# A nanobody against the Bacillus subtilis PTS system oligo-beta-mannoside-specific EIIB component

Target sequence: MKKILLACSSGMSTSLLVTKMKEYAQSIGEEAEIWAVGQDKAKEDMRKADAVLIGPQMSFLKSELQKEADQYNIQVEVIDMMAYGMADGKKAYEQALSLMVNQ

Starting nanobody, numbered sequentially rather than by an antibody scheme: EVQLVESGGGVVQPGRSLRLSCAASGFTVSENNMHWVRQAPGKGLEWIGNIWYFGSTLYNPSLKSLVTISRDDSTNTLYLQMNSLRAEDTAIYYCARGDPENFLLLPEFFDSWGKGTLVTVSS

Here is the predicted structure of the unmutated complex.
Amino acid sequence: MKKILLACSSGMSTSLLVTKMKEYAQSIGEEAEIWAVGQDKAKEDMRKADAVLIGPQMSFLKSELQKEADQYNIQVEVIDMMAYGMADGKKAYEQALSLMVNQ
Amino acid sequence: EVQLVESGGGVVQPGRSLRLSCAASGFTVSENNMHWVRQAPGKGLEWIGNIWYFGSTLYNPSLKSLVTISRDDSTNTLYLQMNSLRAEDTAIYYCARGDPENFLLLPEFFDSWGKGTLVTVSS
Repeated sequence: MKKILLACSSGMSTSLLVTKMKEYAQSIGEEAEIWAVGQDKAKEDMRKADAVLIGPQMSFLKSELQKEADQYNIQVEVIDMMAYGMADGKKAYEQALSLMVNQ
Repeated sequence: EVQLVESGGGVVQPGRSLRLSCAASGFTVSENNMHWVRQAPGKGLEWIGNIWYFGSTLYNPSLKSLVTISRDDSTNTLYLQMNSLRAEDTAIYYCARGDPENFLLLPEFFDSWGKGTLVTVSS
């Protein structure tokens, strides 16, 4: 089971993207756990994940979050802004998978 | 009161360039995510691109080579530069303000709109 953490500000865009990512994973027969947390919980939850995507509004935290994620051999990347803004579940899911290949 | 007023539309020949303006009042353009959207006759809304409050731009991939979005903080104005215009670029062009609480690029979530300016590309 793939585990994908979205570290984003709460809100409609994050919830919608998570829903679209889950729908895409289901449509291709993949089991994935996909959830979102805010800035305050990102470091705590990342140890549970195989990859971390962060929202554009938190992009300034990428280095800090990656430093923490390195302890768990997890890659952190800013969500592709087009995928985030369009709620493109496929593109965001595939981005997350691409981070897992380096493990 | 939030207002957005587009200008610069008109009839233009294919292959020419055109710059549209969007004068904003009631809020600061550079503190908001700002968008250009168009609607061709008989079609739905097509997102053209945006400029984020932090200054980066993002464009619809199908239009990326043809458009540039910029803003002028001193005049509180948003711009759309369009190059190599084609007949299919005939549309009403709108500027819009994104919802400050999210980063959606979907026009149904934009909270303020101008009335639009018509661009007709015709020989």

All structures and outcomes here are computed predictions, and none is confirmed by experiment.

## The CDR1 and CDR3 loops

Step 1. What does N32S, a smaller polar side chain in the binder's CDR1, do?

Result: The modelled interface is about the same, so the starting sequence remains the working design. Neither asparagine nor serine steadily touches the target, which probably explains the indifference, although binder N102 picks up a contact with target S13.

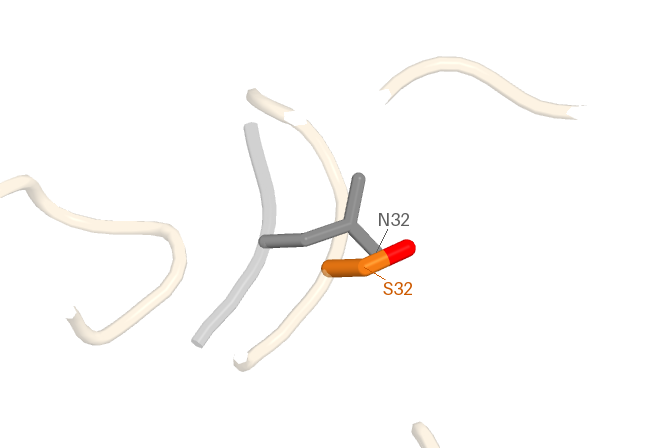
N32S, with the old side chain gray and the new one orange; target residues, otherwise blue, are too distant to be drawn. Only one of the repeated predictions is pictured each time, with dashes for its possible hydrogen bonds; the text follows the consensus of the predictions, so the two can differ.

Step 2. What happens when L104F puts an aromatic ring into CDR3?

Result: The modelled interface holds level, and the change is not kept. The leucine rests against target S13, whereas the phenylalanine lies on target L16. Binder F54 gains target P56 and Q57 while binder F109 loses target M12, so gains and losses may cancel.

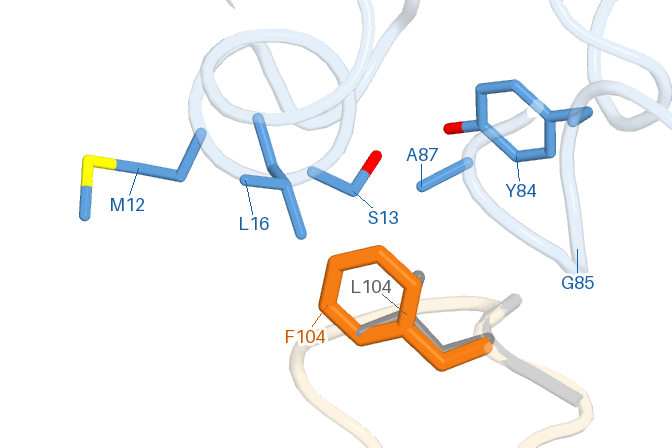
L104F among target M12, S13, L16, Y84, G85 and A87.

Step 3. How does the design fare with E101D/L105V, which shortens two CDR3 side chains?

Result: The modelled interface improves, and both changes enter the working design. D101 grazes target M12 and S13, where the glutamate has no steady contact. V105 gives up target M82 but keeps G85 and M86, including the backbone-to-backbone hydrogen bond with G85. Binder F54 moves from target M81 to P56 and Q57, and binder W47 leaves target M86. Because the changes arrive together, neither can take the credit alone.

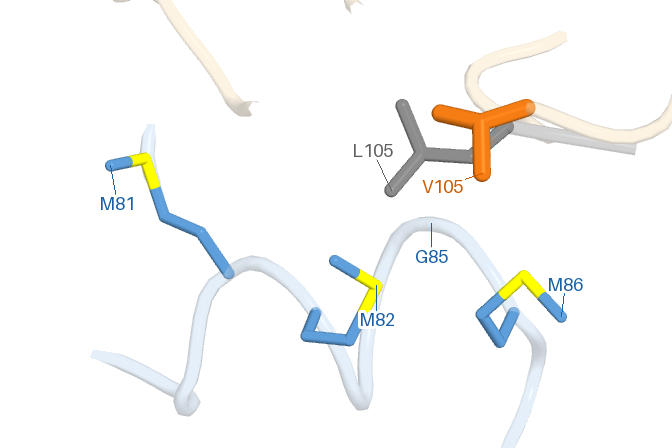
L105V beside target M81, M82, G85 and M86.

Step 4. Does it matter if F109Y adds a hydroxyl to a CDR3 ring?

Result: The modelled interface improves slightly, and Y109 is carried forward. In the working design F109 no longer touches the target steadily, but the tyrosine reaches target M12. Methionine sits well against aromatic rings, which may account for the small gain.

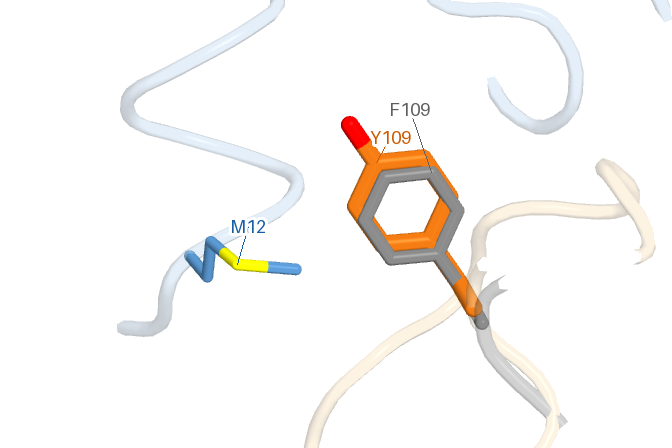
F109Y next to target M12.

Step 5. What follows from N102L, which swaps a CDR3 amide for a hydrophobic side chain?

Result: The modelled interface deteriorates sharply, so N102 stays. The asparagine only brushes target M12 and S13, while the leucine presses against them. Binder D101 and F103 now engage target S10, Y109 shifts from target M12 to L16, and F54 loses target P56 and Q57. Closer local packing may come at the expense of the wider fit.

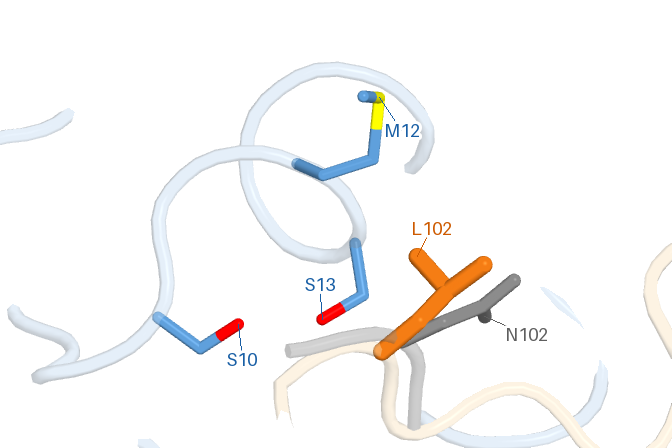
N102L with target S10, M12 and S13.

Step 6. What if Y109V replaces the CDR3 tyrosine with a short, branched residue?

Result: The modelled interface deteriorates, and the tyrosine is retained. Valine loses the contact with target M12, and binder L104 leaves target S13. New hydrogen bonds from CDR3 to target S10 and S13 apparently do not compensate. The position seems to benefit from the reach of a ring.

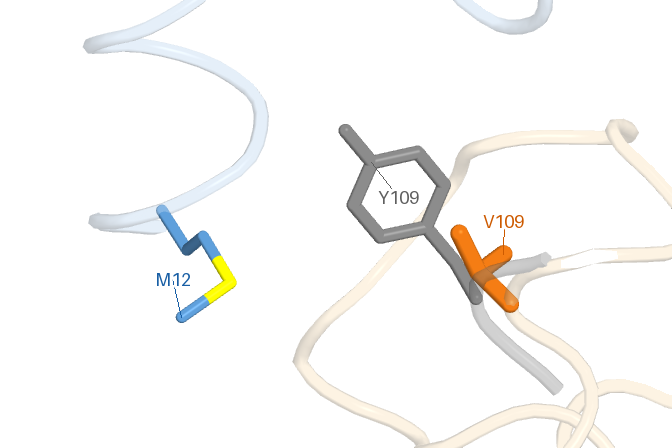
Y109V and target M12.

Step 7. How does the interface respond when F103A cuts a CDR3 ring back to a methyl group?

Result: Little changes in the modelled interface, and the working design keeps F103. Alanine loses the packing against target S13 and Q57, but still touches target Y84 and makes the backbone hydrogen bond to S13. Binder W52 gains target Y84 and L104 gains target A87, while Y109 loses target M12. The backbone may matter more here than the ring.

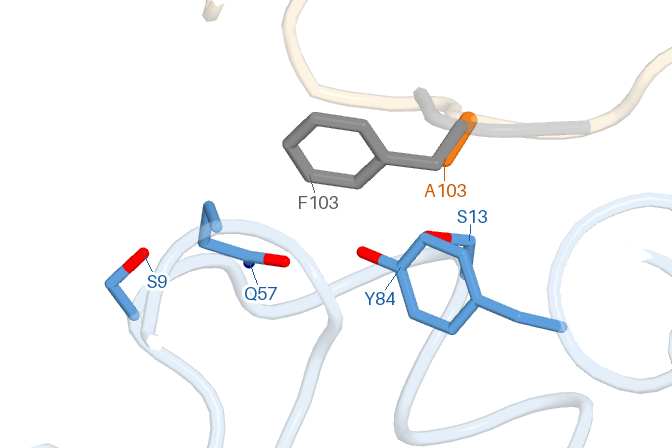
F103A among target S9, S13, Q57 and Y84.

Step 8. What comes of L104I/L106S, turning one CDR3 leucine into its isomer and another into a small polar residue?

Result: With this pair the modelled interface deteriorates, and both are dropped. I104 touches target S13 and L16 just as leucine does, but S106 loses the leucine's hold on target M86. That missing hydrophobic contact is a plausible cause, though the changes are not separated and binder Y109 also leaves target M12.

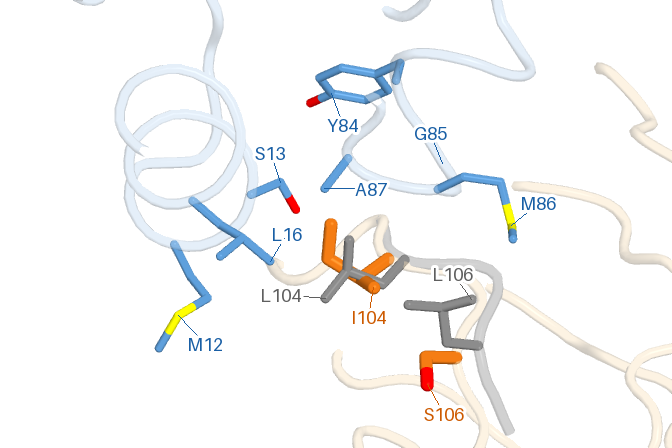
L104I/L106S with target residues including S13, L16 and M86.

## Position 54 in CDR2

Step 9. What does a larger ring, F54W, do in CDR2?

Result: The modelled interface deteriorates, so F54 stays. Tryptophan lies against target P56 and Q57, as phenylalanine does, and these contacts do not explain the decline. Elsewhere binder L104 loses target S13 and F103 gains target S10, hinting that the extra bulk shifts the fit.

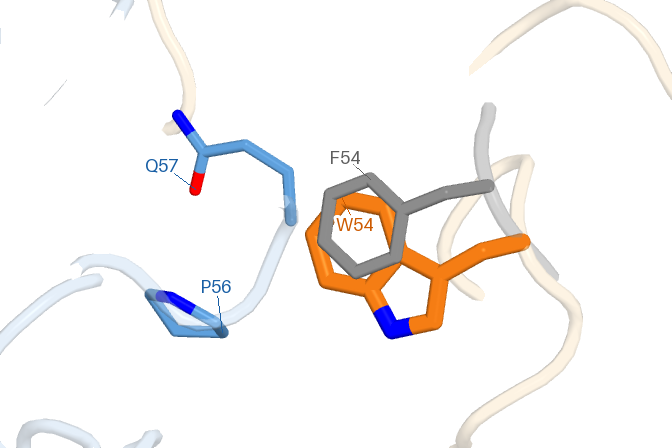
F54W against target P56 and Q57.

Step 10. And what about a small polar side chain there, F54N?

Result: Again the modelled interface deteriorates, and the change is discarded. Asparagine has no steady contact with the target, giving up P56 and Q57, and binder framework residue P61 loses target M82. Aromatic rings stack well on proline, and taken together the variants suggest that phenylalanine offers that surface at a suitable size.

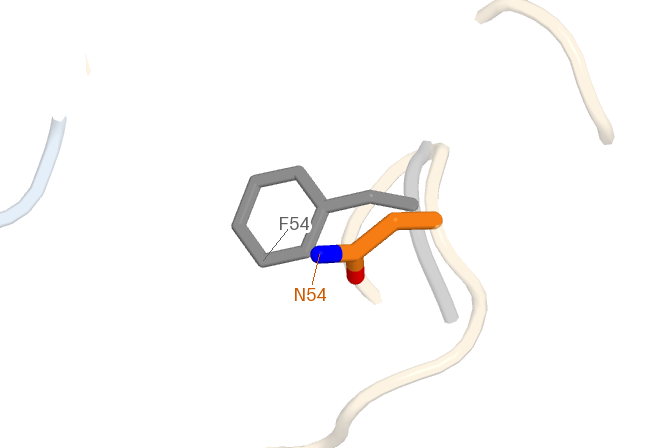
F54N, with the old binder laid onto the new pose and no target residue near enough to be drawn.

## Around positions 104 and 105 in CDR3

Step 11. How does L104F behave now that the working design carries E101D/L105V/F109Y?

Result: This time the modelled interface deteriorates, and L104 remains. The ring keeps the leucine's contacts with target S13 and L16 and adds M12, but binder F54 slips from target P56 and Q57 to M81. In step 2 the same change accompanies F54 gaining P56 and Q57, so its effect seems to depend on the surrounding sequence.

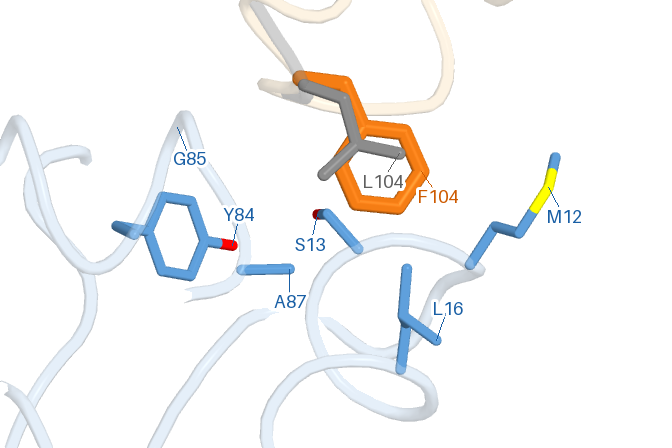
L104F surrounded by target M12, S13, L16, Y84, G85 and A87.

Step 12. What is the effect of V29I/V105P, a larger side chain in CDR1 and a proline in CDR3?

Result: The modelled interface deteriorates severely, and neither change is kept. The nanobody can no longer be placed reliably, so new contacts cannot be read. Beforehand, V29 has no steady contact, whereas V105 touches target G85 and M86 and hydrogen-bonds to the G85 backbone. Proline lacks an amide hydrogen and restricts backbone shape, making it the likelier cause, though it is not tested alone.

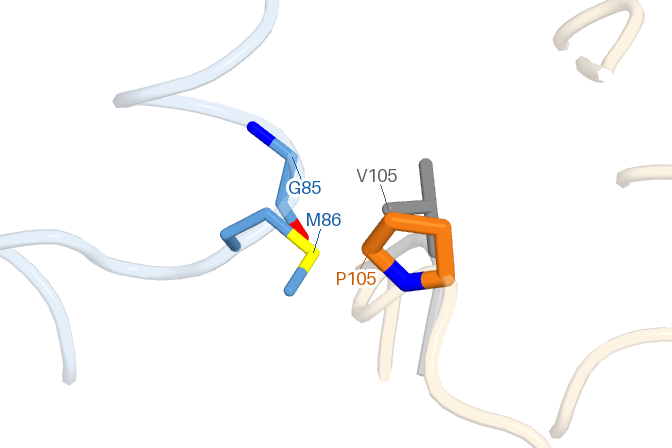
V105P with target G85 and M86.

Step 13. What happens with L58M/L104H, a flexible methionine in CDR2 and a polar ring in CDR3?

Result: The modelled interface deteriorates greatly, so both leucines stay. In the working design, L58 covers target M81 and M82, and L104 meets target S13 and L16. The variant's position on the target is too uncertain to interpret. Disturbing either largely hydrophobic patch could be responsible.

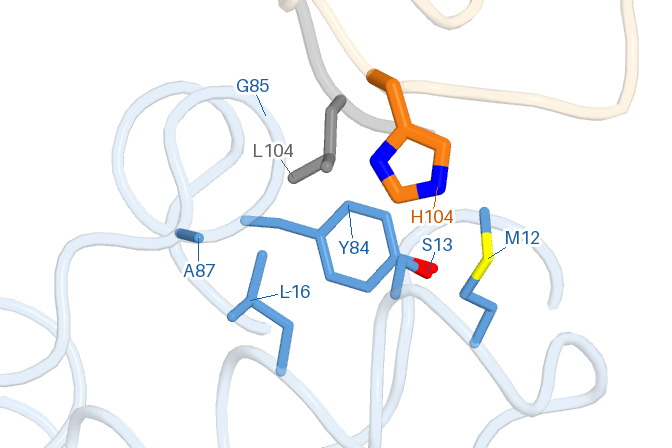
L104H shown with target M12, S13, L16, Y84, G85 and A87.

## Across the CDR2 and CDR3 face

Step 14. What does S56I, from small and polar to branched and hydrophobic, do in CDR2?

Result: The modelled interface improves, and I56 joins the working design. Serine skims target M81, and isoleucine only lightly touches target P56 and M81. Binder W52, however, gains packing against target P56 and Y84. The benefit may therefore be indirect, with isoleucine helping to seat the nearby tryptophan.

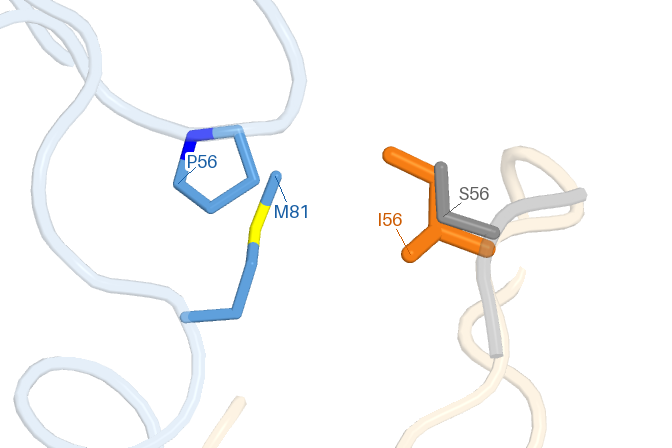
S56I near target P56 and M81.

Step 15. How does F103S, a small hydroxyl side chain in place of a CDR3 ring, fare?

Result: The modelled interface is essentially unchanged, and F103 is retained. Like alanine, serine keeps the backbone hydrogen bond to target S13 and the contact with target Y84, while losing the packing against S13 and Q57. Binder D101 adds a backbone hydrogen bond with target M12. Once more the ring appears dispensable.

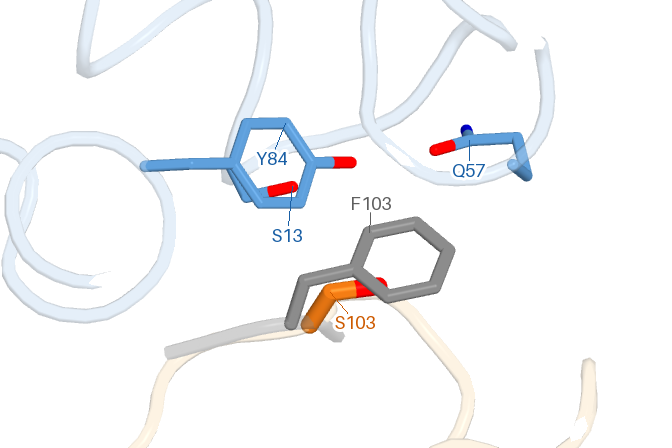
F103S beside target S13, Q57 and Y84.

Step 16. What if G98S/V105I slightly enlarges two CDR3 residues?

Result: The modelled interface neither improves nor deteriorates appreciably, and the pair is not adopted. Position 98 has no steady contact either way. I105 preserves the valine's contacts with target G85 and M86, including the backbone bond, and adds target M82, which binder W47 loses. This looks like an even exchange.

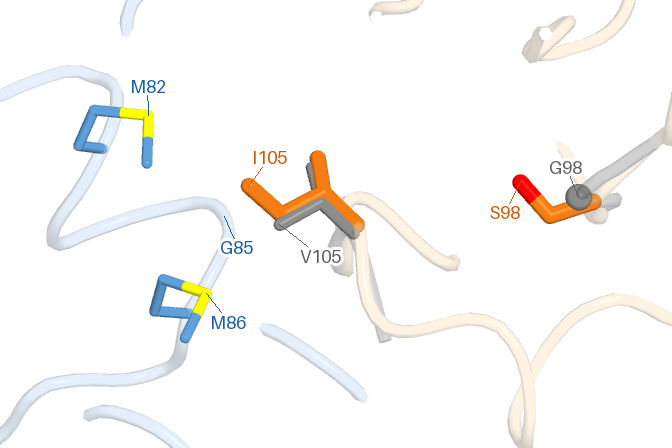
G98S/V105I with target M82, G85 and M86.

Step 17. What does a smaller aromatic in CDR2, W52F, bring?

Result: The modelled interface deteriorates, so the tryptophan stays. W52 spans target P56, M81 and Y84, whereas phenylalanine just grazes M81. Binder F103 also loses its backbone hydrogen bond to target S13, although binder D101 gains one. The broad indole ring is probably needed to bridge this patch.

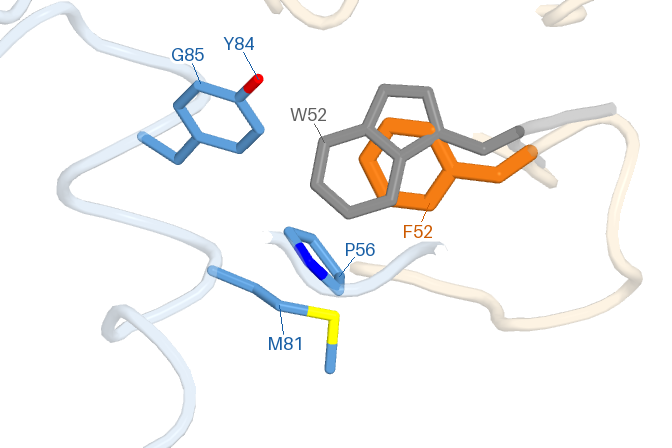
W52F among target P56, M81, Y84 and G85.

Step 18. How does the design respond to N102Y, an aromatic ring in place of the CDR3 amide?

Result: Under this change the modelled interface deteriorates, and N102 is kept. Asparagine lightly touches target S13, while tyrosine settles on target M12. Binder Y53 gains a hydrogen bond to target Q57, but W52 loses target Y84 and F103 loses Q57. As with leucine, a bulkier, more hydrophobic residue here seems to disturb contacts elsewhere.

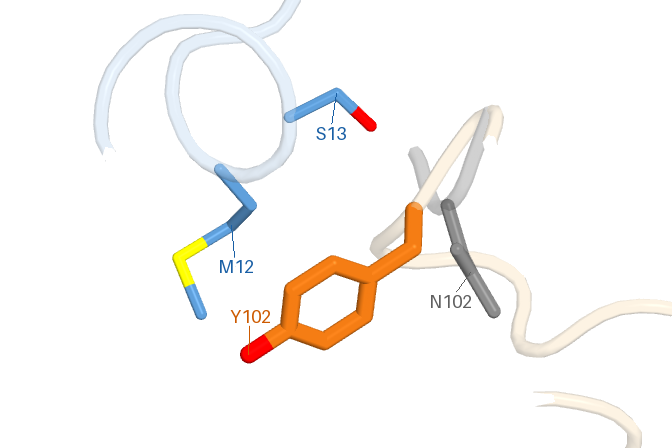
N102Y next to target M12 and S13.

## The whole interface

The best design carries S56I/E101D/L105V/F109Y. Its modelled interface improves greatly over the start and is predicted with moderate confidence.

Final sequence: EVQLVESGGGVVQPGRSLRLSCAASGFTVSENNMHWVRQAPGKGLEWIGNIWYFGITLYNPSLKSLVTISRDDSTNTLYLQMNSLRAEDTAIYYCARGDPDNFLVLPEYFDSWGKGTLVTVSS

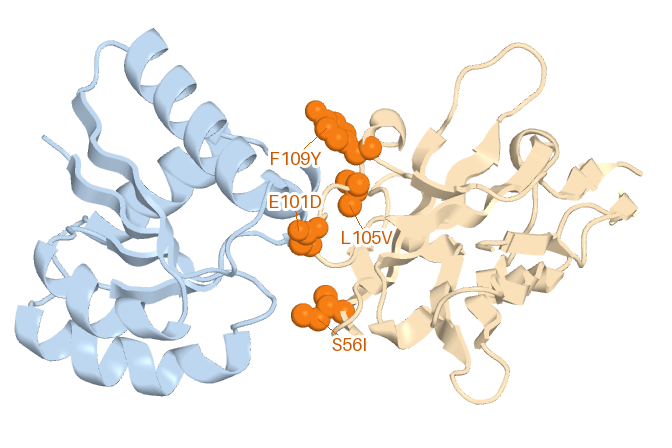
The final complex, with the target pale blue, the binder pale orange and the side chains that differ from the start as orange spheres.

The predictions favor hydrophobic cover for the target's methionine-rich helical surface. Binder W47, L58 and P61 gather around target M82, L58 also meets M81, and V105 and L106 lie on target M86. In CDR2 they favor tryptophan at 52 across target P56, M81 and Y84, phenylalanine at 54 against target P56 and Q57, and isoleucine over serine at 56.

In CDR3, the favored design makes backbone hydrogen bonds from 103 to target S13 and from 105 to target G85. Position 103 accepts small side chains, 105 keeps its bond with leucine, valine or isoleucine, and leucine at 104 suits target S13 and L16. Aspartate at 101 is supported only together with V105. Tyrosine has a slight edge at 109, although its contact with target M12 does not persist in the final model.

The predictions argue against leucine or tyrosine at 102, a smaller ring at 52, tryptophan or asparagine at 54, and valine at 109. Proline at 105 and polar residues at 104 or 106 also look risky, though that evidence comes only from paired changes.